# Antibody Fv designs against a TusE/DsrC/DsvC family sulfur relay protein

The target was a TusE/DsrC/DsvC family sulfur relay protein from Desulfobulbaceae.

Target sequence: MATIEHNGKSYNVDEDGFLTKGMEEWDQGWVEYVKSVEGISELTDEHNKVINTLQDYYKKNGIAPMVRILSKTTGFPLKRIYELFPSGPGKGACKMAGLPKPTGCV

Starting Fv, numbered sequentially along each chain: VH: QVQLQQSGAELVKPGASVKLSCKASGYTFTLYLMHWVKQRPGQGLEWIGEIYDGDGEKNYNQIFEGKATLTVDKSSTTAYLQLSSLTSEDSAVYYCAREEEITDVFAYWGQGTSVTVSS VL: DIVMTQSPSSLTVTAGEKVTMTCKSSQSFSLSKPFGNALTWYQQIPGQPPKLLIYWDSNRASGVPDRFTGSGSGTDFTLTISSVQAEDLAVYYCQNSFFDPITFGVGTKLELK

A model of the two together, with the target as the first chain:
Amino acid sequence: MATIEHNGKSYNVDEDGFLTKGMEEWDQGWVEYVKSVEGISELTDEHNKVINTLQDYYKKNGIAPMVRILSKTTGFPLKRIYELFPSGPGKGACKMAGLPKPTGCV
Amino acid sequence: QVQLQQSGAELVKPGASVKLSCKASGYTFTLYLMHWVKQRPGQGLEWIGEIYDGDGEKNYNQIFEGKATLTVDKSSTTAYLQLSSLTSEDSAVYYCAREEEITDVFAYWGQGTSVTVSS
Amino acid sequence: DIVMTQSPSSLTVTAGEKVTMTCKSSQSFSLSKPFGNALTWYQQIPGQPPKLLIYWDSNRASGVPDRFTGSGSGTDFTLTISSVQAEDLAVYYCQNSFFDPITFGVGTKLELK
Repeated sequence: MATIEHNGKSYNVDEDGFLTKGMEEWDQGWVEYVKSVEGISELTDEHNKVINTLQDYYKKNGIAPMVRILSKTTGFPLKRIYELFPSGPGKGACKMAGLPKPTGCV
Repeated sequence: QVQLQQSGAELVKPGASVKLSCKASGYTFTLYLMHWVKQRPGQGLEWIGEIYDGDGEKNYNQIFEGKATLTVDKSSTTAYLQLSSLTSEDSAVYYCAREEEITDVFAYWGQGTSVTVSS
Repeated sequence: DIVMTQSPSSLTVTAGEKVTMTCKSSQSFSLSKPFGNALTWYQQIPGQPPKLLIYWDSNRASGVPDRFTGSGSGTDFTLTISSVQAEDLAVYYCQNSFFDPITFGVGTKLELK
């Protein structure tokens, strides 16, 4: 259990940097923090589509999707999802979306 | 705990069909992809295809189209592999395997079902 | 289809030796850092189903000893066992799960003298 400070706001994270209360703590400040850590220069419509898809899927199902389902749902090839999020769909996209750490994520 | 329990060995004649089962437990069946893999004796692994257990949508390896049919029964949390028009080339061990959340690895495997096609 | 070519087909070594086996893909798996490469290794002990060993090039699955190391880039990948133990007798498969269809190498069989 740790705390991250960004632009005057505190976030509670697990040992891997995921929000401990998930989307309850999620806001634009968290998105900007993860963007900076990932080294993403600009969040595009494609980034936002992945984030929104992950959030909607998690709200409905209580887990993050299989990455092949994420690819199908967004319409993006797996390679494109990895290009959009340098740390990948788990440590990059799911973290930015405010999901808890996925079971298969390292 | 996640478990994949596969049906027992099959001894079948050429030209027949066989339907193999993979009973899943310990997780929410309809949220995961199930994969099927063929292994001939002394040979490597061949991916047959995948099925989304939520809606039954399938994706086959092209070399198994027309040979393999993947289905699921949500009420019994069981995935099925049907093989048609059996030949000696179909004699193999068949595995079911579940994909993990967000990572595309096969972390859980069934014990395998041996199919022997003989006259 | 992505062809995964493994070599050698078999290795016979003495316990405690270092072994290296290779997997070559017909197309590059190169990704942005830090992933490098989208390659997975499985271990299959005789009479058992395959077991996940290494995923995404170099990440060890839960319970896998640190003597197992994956590495590589582009099209050329290696699995290294720093000090072979008796329980490492198995066939090792590399896997493409990144491009359709999913494909496997034919395997490298590890035997002890």

All structures were computed, and every effect on binding was predicted from those models rather than measured.

## Round 1: heavy-chain Glu101Leu

Heavy-chain Glu101, in CDR-H3, was changed to leucine. It had rested against target Ala64 and Pro102 and hydrogen-bonded to Thr103 and the Ala64 backbone.

The change was predicted to impair binding severely, and the starting design remained the reference. The complex could no longer be modelled reliably. Leucine's side chain cannot form hydrogen bonds, so a polar anchor had probably been removed.

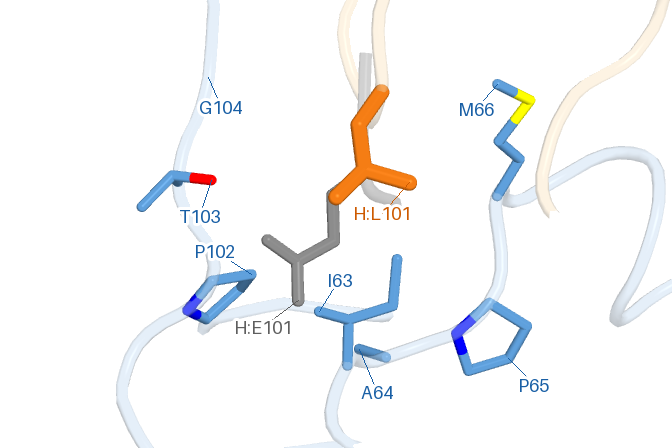
Heavy-chain Glu101Leu near target Ala64, Pro102 and Thr103, with the old side chain gray, the new one orange and target residues blue. These views use one predicted model apiece and draw its polar contacts as dashes; the text counts only contacts that most of the models share.

## Round 2: heavy-chain Ile102Phe and light-chain Lys33Asp

Heavy-chain Ile102 became phenylalanine and light-chain Lys33 became aspartate. The isoleucine had nestled among target Pro89, Cys94 and Pro102, with a backbone hydrogen bond to Pro65. The lysine had only grazed target Pro86.

Predicted binding was far weaker, and both changes were dropped. The phenylalanine reached additional target residues, including Val67, but lost the backbone bond, while the aspartate made no lasting contact. The ring may have displaced the loop, though either change could have been responsible.

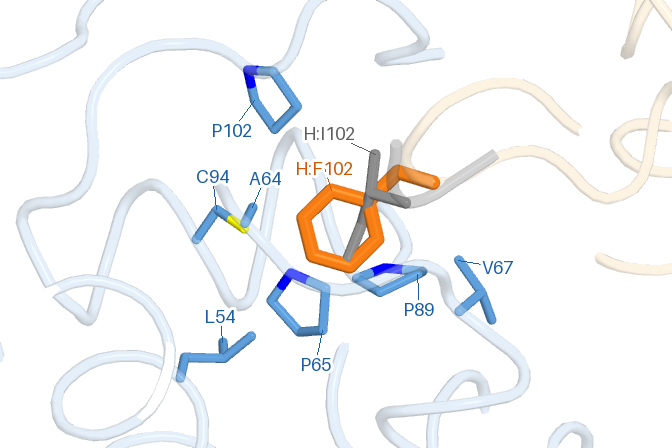
Heavy-chain Ile102Phe among target Pro65, Val67, Pro89, Cys94 and Pro102.

## Round 3: heavy-chain Ile102Val and light-chain Leu31Ile

Valine replaced heavy-chain Ile102 in the same pocket, and isoleucine replaced light-chain Leu31, which had leaned on target Tyr82.

The design ranked about level with the reference and was not kept. The valine preserved the backbone bond to target Pro65 and traded Pro89 for Ala64 and Gly90. Light-chain Ile31 still met target Tyr82. Both changes may have been mild, or their effects may have cancelled.

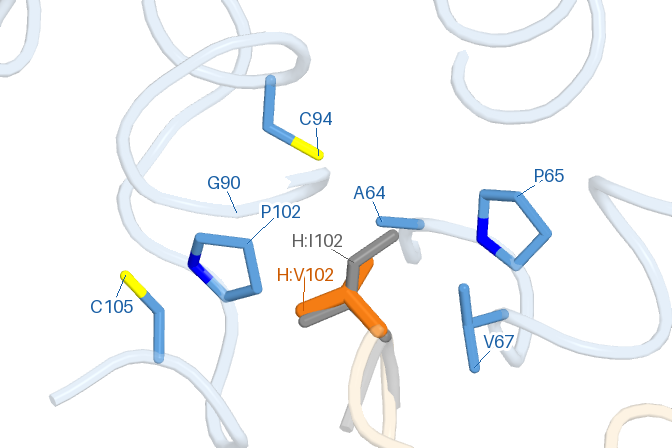
Heavy-chain Ile102Val beside target Ala64, Pro65, Gly90, Cys94 and Pro102.

## Round 4: heavy-chain Glu50Asp and Glu99Asp

Heavy-chain Glu50 and Glu99 were both shortened to aspartate. The first had formed a salt bridge with target Arg68, and the second had lain against target Met66.

This version was predicted to bind worse and was set aside. Both contacts survived, but light-chain Phe35 came away from target Tyr82 and Pro86. The shorter acids may have shifted how the Fv sat, although their separate effects were unknown.

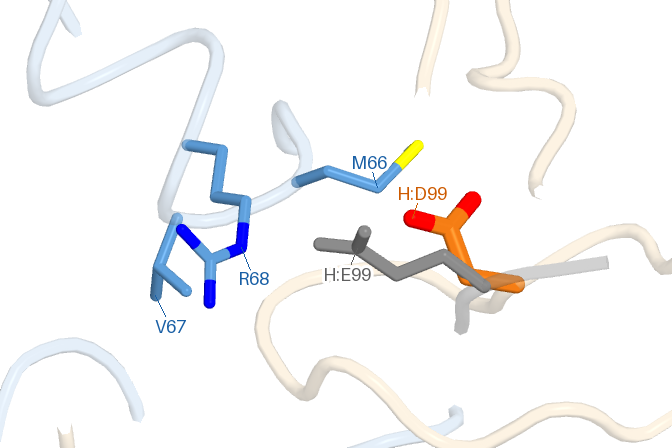
Heavy-chain Glu99Asp next to target Met66, Val67 and Arg68.

## Round 5: light-chain Ser30Leu and Phe35Ile

In CDR-L1, light-chain Ser30 became leucine and Phe35 became isoleucine. The serine had made no consistent contact, whereas the phenylalanine had covered target Tyr82, Pro86, Ser87 and Gly88.

Predicted affinity was higher, and this design became the reference. Light-chain Leu30 stayed clear of the target, and Ile35 retained only target Tyr82. Light-chain Ser32 gained a hydrogen bond to the target Pro86 backbone, while light-chain Asp100 lost its salt bridge to target Arg68. The pair may have let the loop settle more favorably, but neither change could be credited alone.

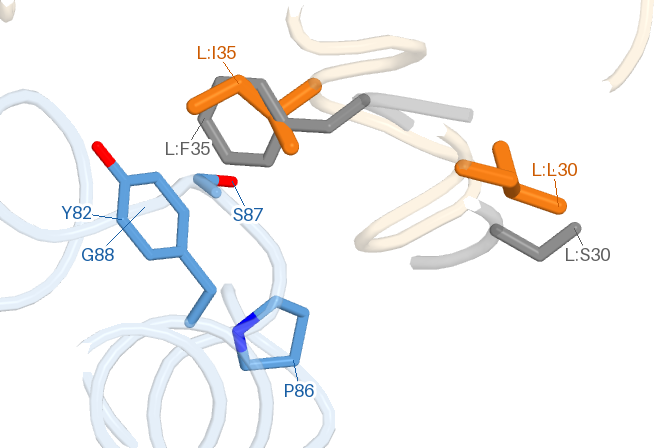
Light-chain Phe35Ile and Ser30Leu with target Tyr82, Pro86, Ser87 and Gly88.

## Round 6: light-chain Ser32Asn and Pro34Arg

Light-chain Ser32, hydrogen-bonded to the target Pro86 backbone, became asparagine. Light-chain Pro34, which had touched that same proline, became arginine.

Together they were predicted to improve binding, and both were carried into the new reference. The asparagine hydrogen-bonded to the backbones of target Tyr82 and Pro86. The arginine formed a salt bridge with target Glu38 and hydrogen bonds to its backbone and to Ser87. Light-chain Asp100 also regained target Arg68. The longer polar side chains probably reached partners that had been out of range, though their individual shares were unresolved.

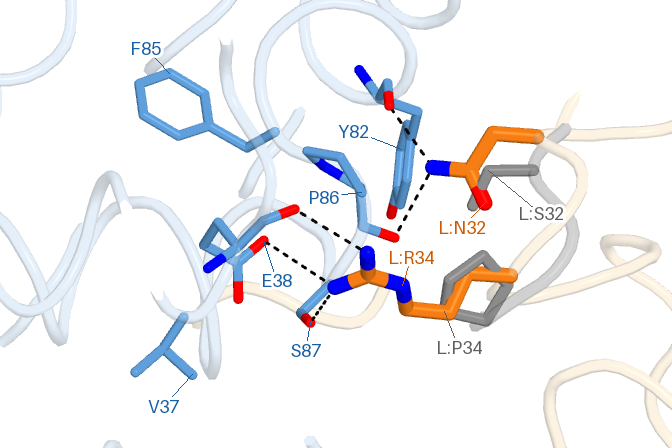
Light-chain Pro34Arg and Ser32Asn facing target Glu38, Tyr82, Pro86 and Ser87.

## Round 7: heavy-chain Ile102Phe

Heavy-chain Ile102 was changed to phenylalanine, this time alone. In the reference it touched target Ala64, Pro89, Cys94 and Pro102 and held its backbone bond to Pro65.

The design ranked lower and was discarded. The ring kept those neighbors and added target Gly90, but the residue's backbone bonded to target Tyr82 instead of Pro65. As in round 2, the aromatic group seemed too bulky to fit without moving the loop.

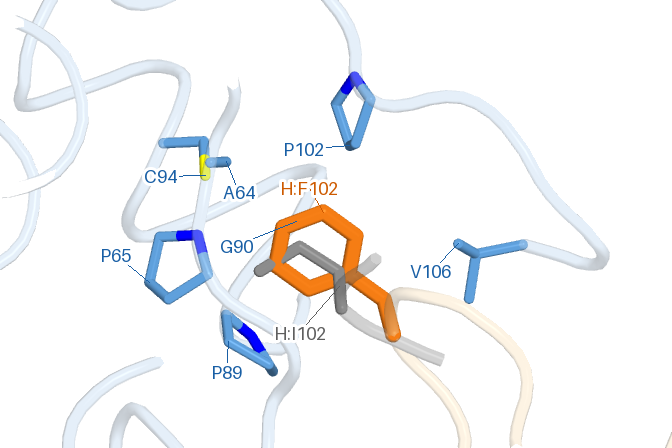
Heavy-chain Ile102Phe amid target Ala64, Pro65, Pro89, Gly90, Cys94 and Pro102.

## Round 8: heavy-chain Glu100Pro

Proline replaced heavy-chain Glu100, which had rested against target Gly104.

Predicted binding was stronger, making this the reference. The proline touched the same glycine and nothing else changed, so the contacts did not explain the gain. Proline restricts the backbone and may have held CDR-H3 in a suitable shape. Removing a charge that had no salt-bridge partner on the target may also have helped.

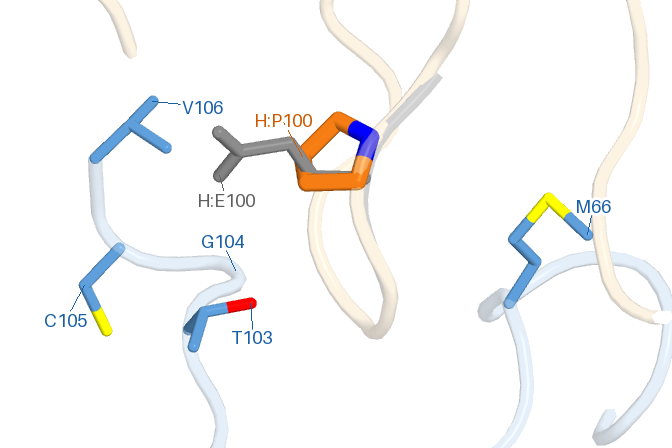
Heavy-chain Glu100Pro alongside target Thr103, Gly104 and Cys105.

## Round 9: heavy-chain Ile102Leu

Heavy-chain Ile102, still bonded to the target Pro65 backbone and surrounded by Ala64, Pro89, Cys94 and Pro102, became leucine.

Predicted affinity fell, so isoleucine stayed. Leucine kept the bond and every neighbor, and also pressed against target Pro65, Val67 and Gly90. Because the two residues are the same size, the penalty probably reflected their different branching. Touching more of the pocket did not mean fitting it better.

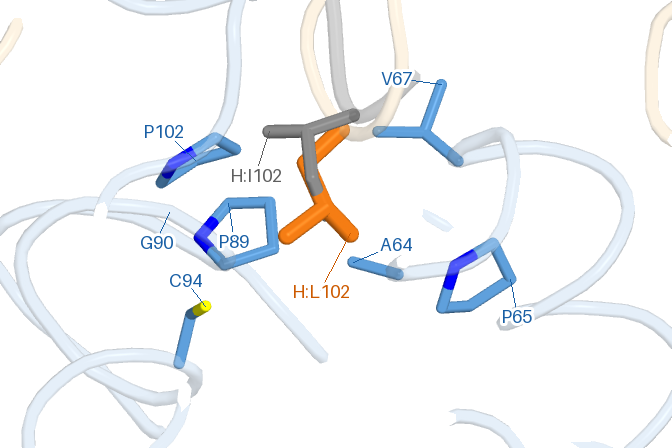
Heavy-chain Ile102Leu with target Ala64, Pro65, Val67, Pro89, Gly90, Cys94 and Pro102.

## Round 10: heavy-chain Leu31Phe

Heavy-chain Leu31, in CDR-H1, was changed to phenylalanine. It had sat against target Asn61 and Ile63.

The variant was predicted to bind far worse and was rejected. Phenylalanine met the same residues, so the contacts offered no explanation. A rigid ring may have suited this patch less well than the smaller aliphatic side chain.

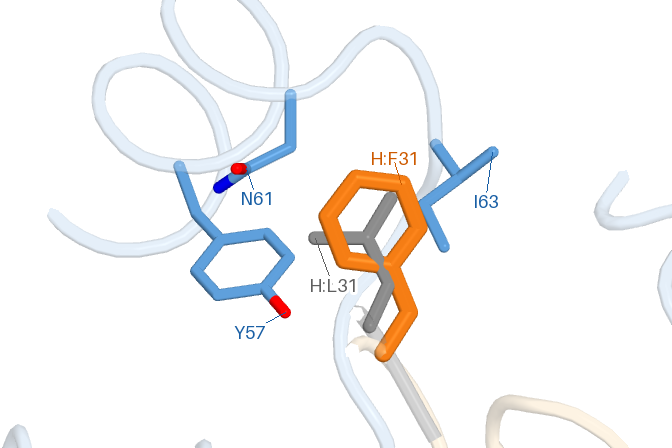
Heavy-chain Leu31Phe near target Tyr57, Asn61 and Ile63.

## Round 11: heavy-chain Leu33Asp

Aspartate replaced heavy-chain Leu33, which had lain against target Met66 and Arg68.

The change was predicted to impair binding and was not retained. The aspartate kept target Met66 but lost Arg68, forming no salt bridge despite the opposite charges. It probably gave up useful nonpolar contact and left an unpaired charge beside the methionine.

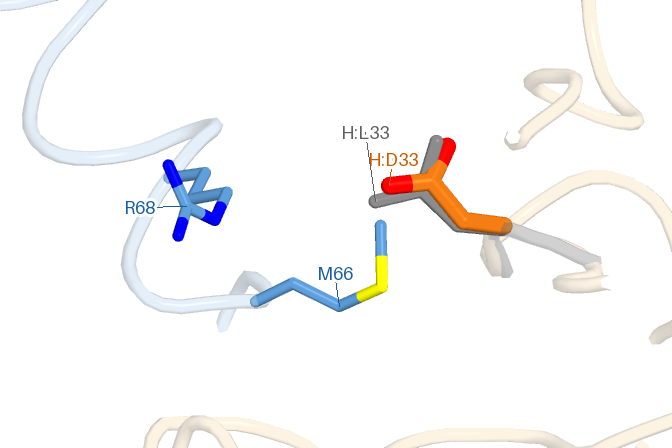
Heavy-chain Leu33Asp beside target Met66 and Arg68.

## Round 12: light-chain Asp100Tyr

Light-chain Asp100, the CDR-L3 residue salt-bridged to target Arg68, became tyrosine.

Predicted binding was essentially unchanged, and the reference stood. The tyrosine lay against the arginine and hydrogen-bonded to it. Heavy-chain Glu50 lost its salt bridge to that arginine, while heavy-chain Asp104 gained one. Target Arg68 appeared able to switch partners at little net cost.

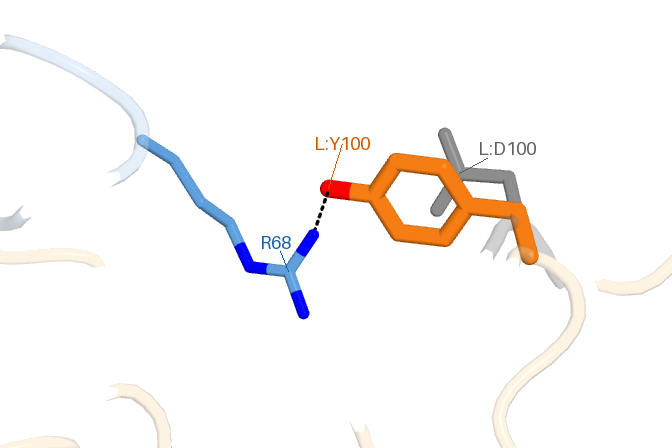
Light-chain Asp100Tyr next to target Arg68.

## Round 13: heavy-chain Ile102Val

Heavy-chain Ile102 became valine with no accompanying change. Its side chain had been in contact with target Ala64, Pro89, Cys94 and Pro102.

This design ranked below the reference and was dropped. Valine kept the backbone bond to target Pro65 but exchanged Ala64 and Cys94 for Gly90 and Gly104. One carbon smaller, it probably underfilled the pocket. The level result in round 3 had come with a second change and an earlier reference, either of which could have masked that cost.

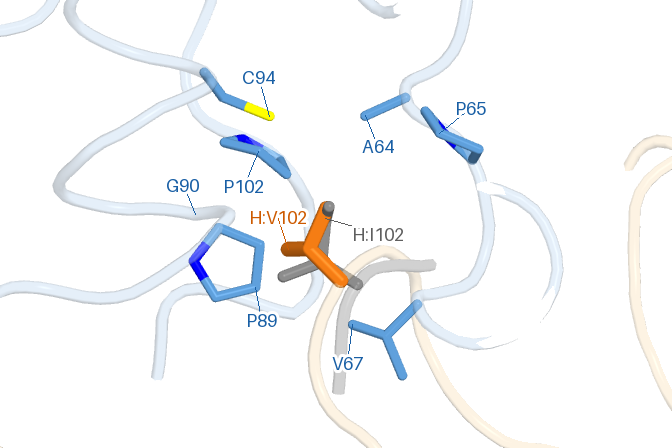
Heavy-chain Ile102Val among target Ala64, Pro65, Pro89, Gly90, Cys94 and Pro102.

## Round 14: heavy-chain Leu31Phe and light-chain Ser97Met

Phenylalanine again replaced heavy-chain Leu31 beside target Asn61 and Ile63. Light-chain Ser97, which had no regular contact with the target, became methionine.

Predicted affinity was much lower, and neither change was kept. The phenylalanine retained the leucine's neighbors, and the methionine just brushed target Arg68 and Leu78. Given round 10, the phenylalanine was the likely cause.

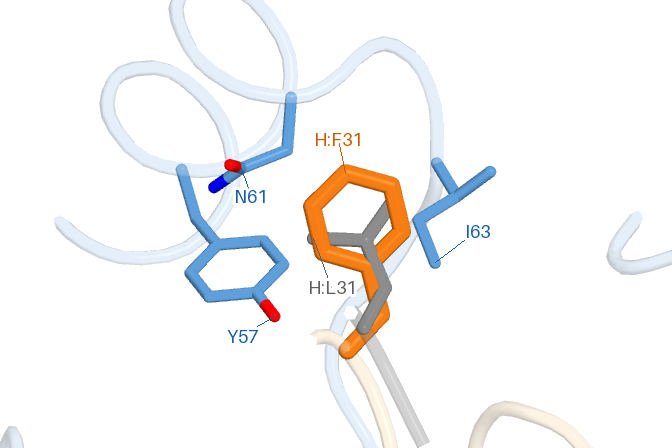
Heavy-chain Leu31Phe with target Tyr57, Asn61 and Ile63.

## Round 15: light-chain Ser97Met and Phe98Leu

Light-chain Ser97, which stood clear of the target, became methionine. Light-chain Phe98, which had rested on target Leu78 and Lys79, became leucine.

The pair was predicted to bind about as well as the reference and was not adopted. The leucine kept both contacts, and the methionine again only skimmed target Arg68 and Leu78. This patch seemed to accept a nonaromatic hydrophobic residue, although offsetting effects could not be excluded.

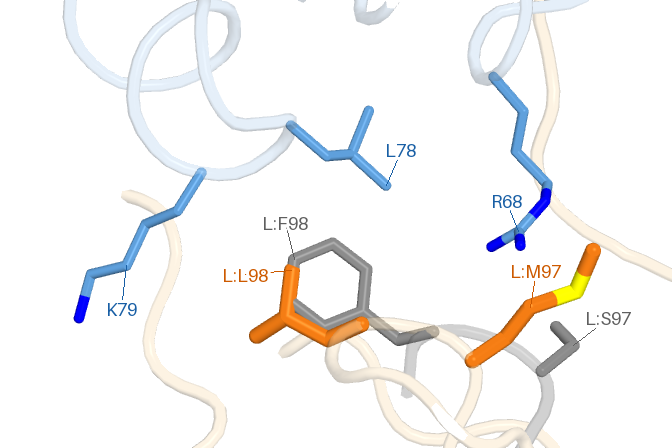
Light-chain Phe98Leu and Ser97Met near target Arg68, Leu78 and Lys79.

## The final design

The round 8 design was the best overall. It carried heavy-chain Glu100Pro and light-chain Ser30Leu, Ser32Asn, Pro34Arg and Phe35Ile. It was predicted to bind far better than the starting Fv, and its interface was modelled with confidence.

Final sequence: VH: QVQLQQSGAELVKPGASVKLSCKASGYTFTLYLMHWVKQRPGQGLEWIGEIYDGDGEKNYNQIFEGKATLTVDKSSTTAYLQLSSLTSEDSAVYYCAREPEITDVFAYWGQGTSVTVSS VL: DIVMTQSPSSLTVTAGEKVTMTCKSSQSFLLNKRIGNALTWYQQIPGQPPKLLIYWDSNRASGVPDRFTGSGSGTDFTLTISSVQAEDLAVYYCQNSFFDPITFGVGTKLELK

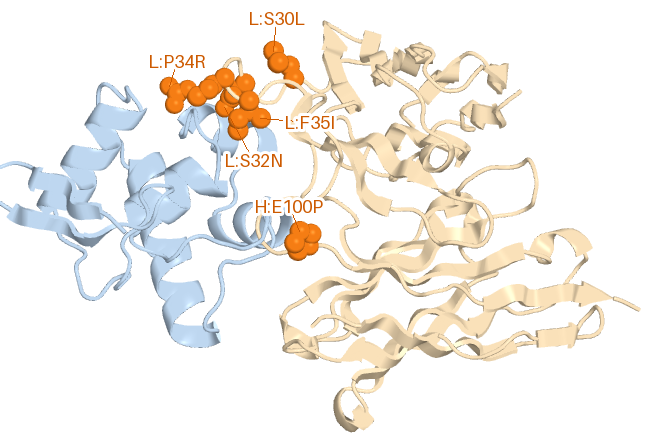
The whole final complex, with the target pale blue, the Fv pale orange and side chains that differ from the start shown as orange spheres.

## What the target wanted from a binder

In CDR-H3, the predictions favored proline at heavy-chain 100, a hydrogen-bonding glutamate at 101 facing target Thr103, and isoleucine at 102 in the pocket formed by target Ala64, Pro89, Cys94 and Pro102. Leucine at heavy-chain 101 was strongly disfavored, and phenylalanine, leucine and valine each ranked lower at 102 when tried alone.

In CDR-H1, they favored leucine over phenylalanine at heavy-chain 31, against target Asn61 and Ile63, and over aspartate at 33, against target Met66 and Arg68. That arginine was met by heavy-chain Glu50 and Glu99, which fared worse when shortened together, and by light-chain 100, where aspartate and tyrosine ranked alike.

In CDR-L1, the predictions favored two pairs of changes. Light-chain Leu30 and Ile35 came together, with the isoleucine joining light-chain Leu31 against target Tyr82. Light-chain Asn32 and Arg34 supplied polar contacts to target Glu38, Ser87 and the backbones of Tyr82 and Pro86. A hydrophobic residue at light-chain 98 covered target Leu78 and Lys79.

Overall, the predictions favored extending polar contacts from CDR-L1 while preserving the close aliphatic fit of the heavy chain, where extra bulk or an unpaired charge was best avoided.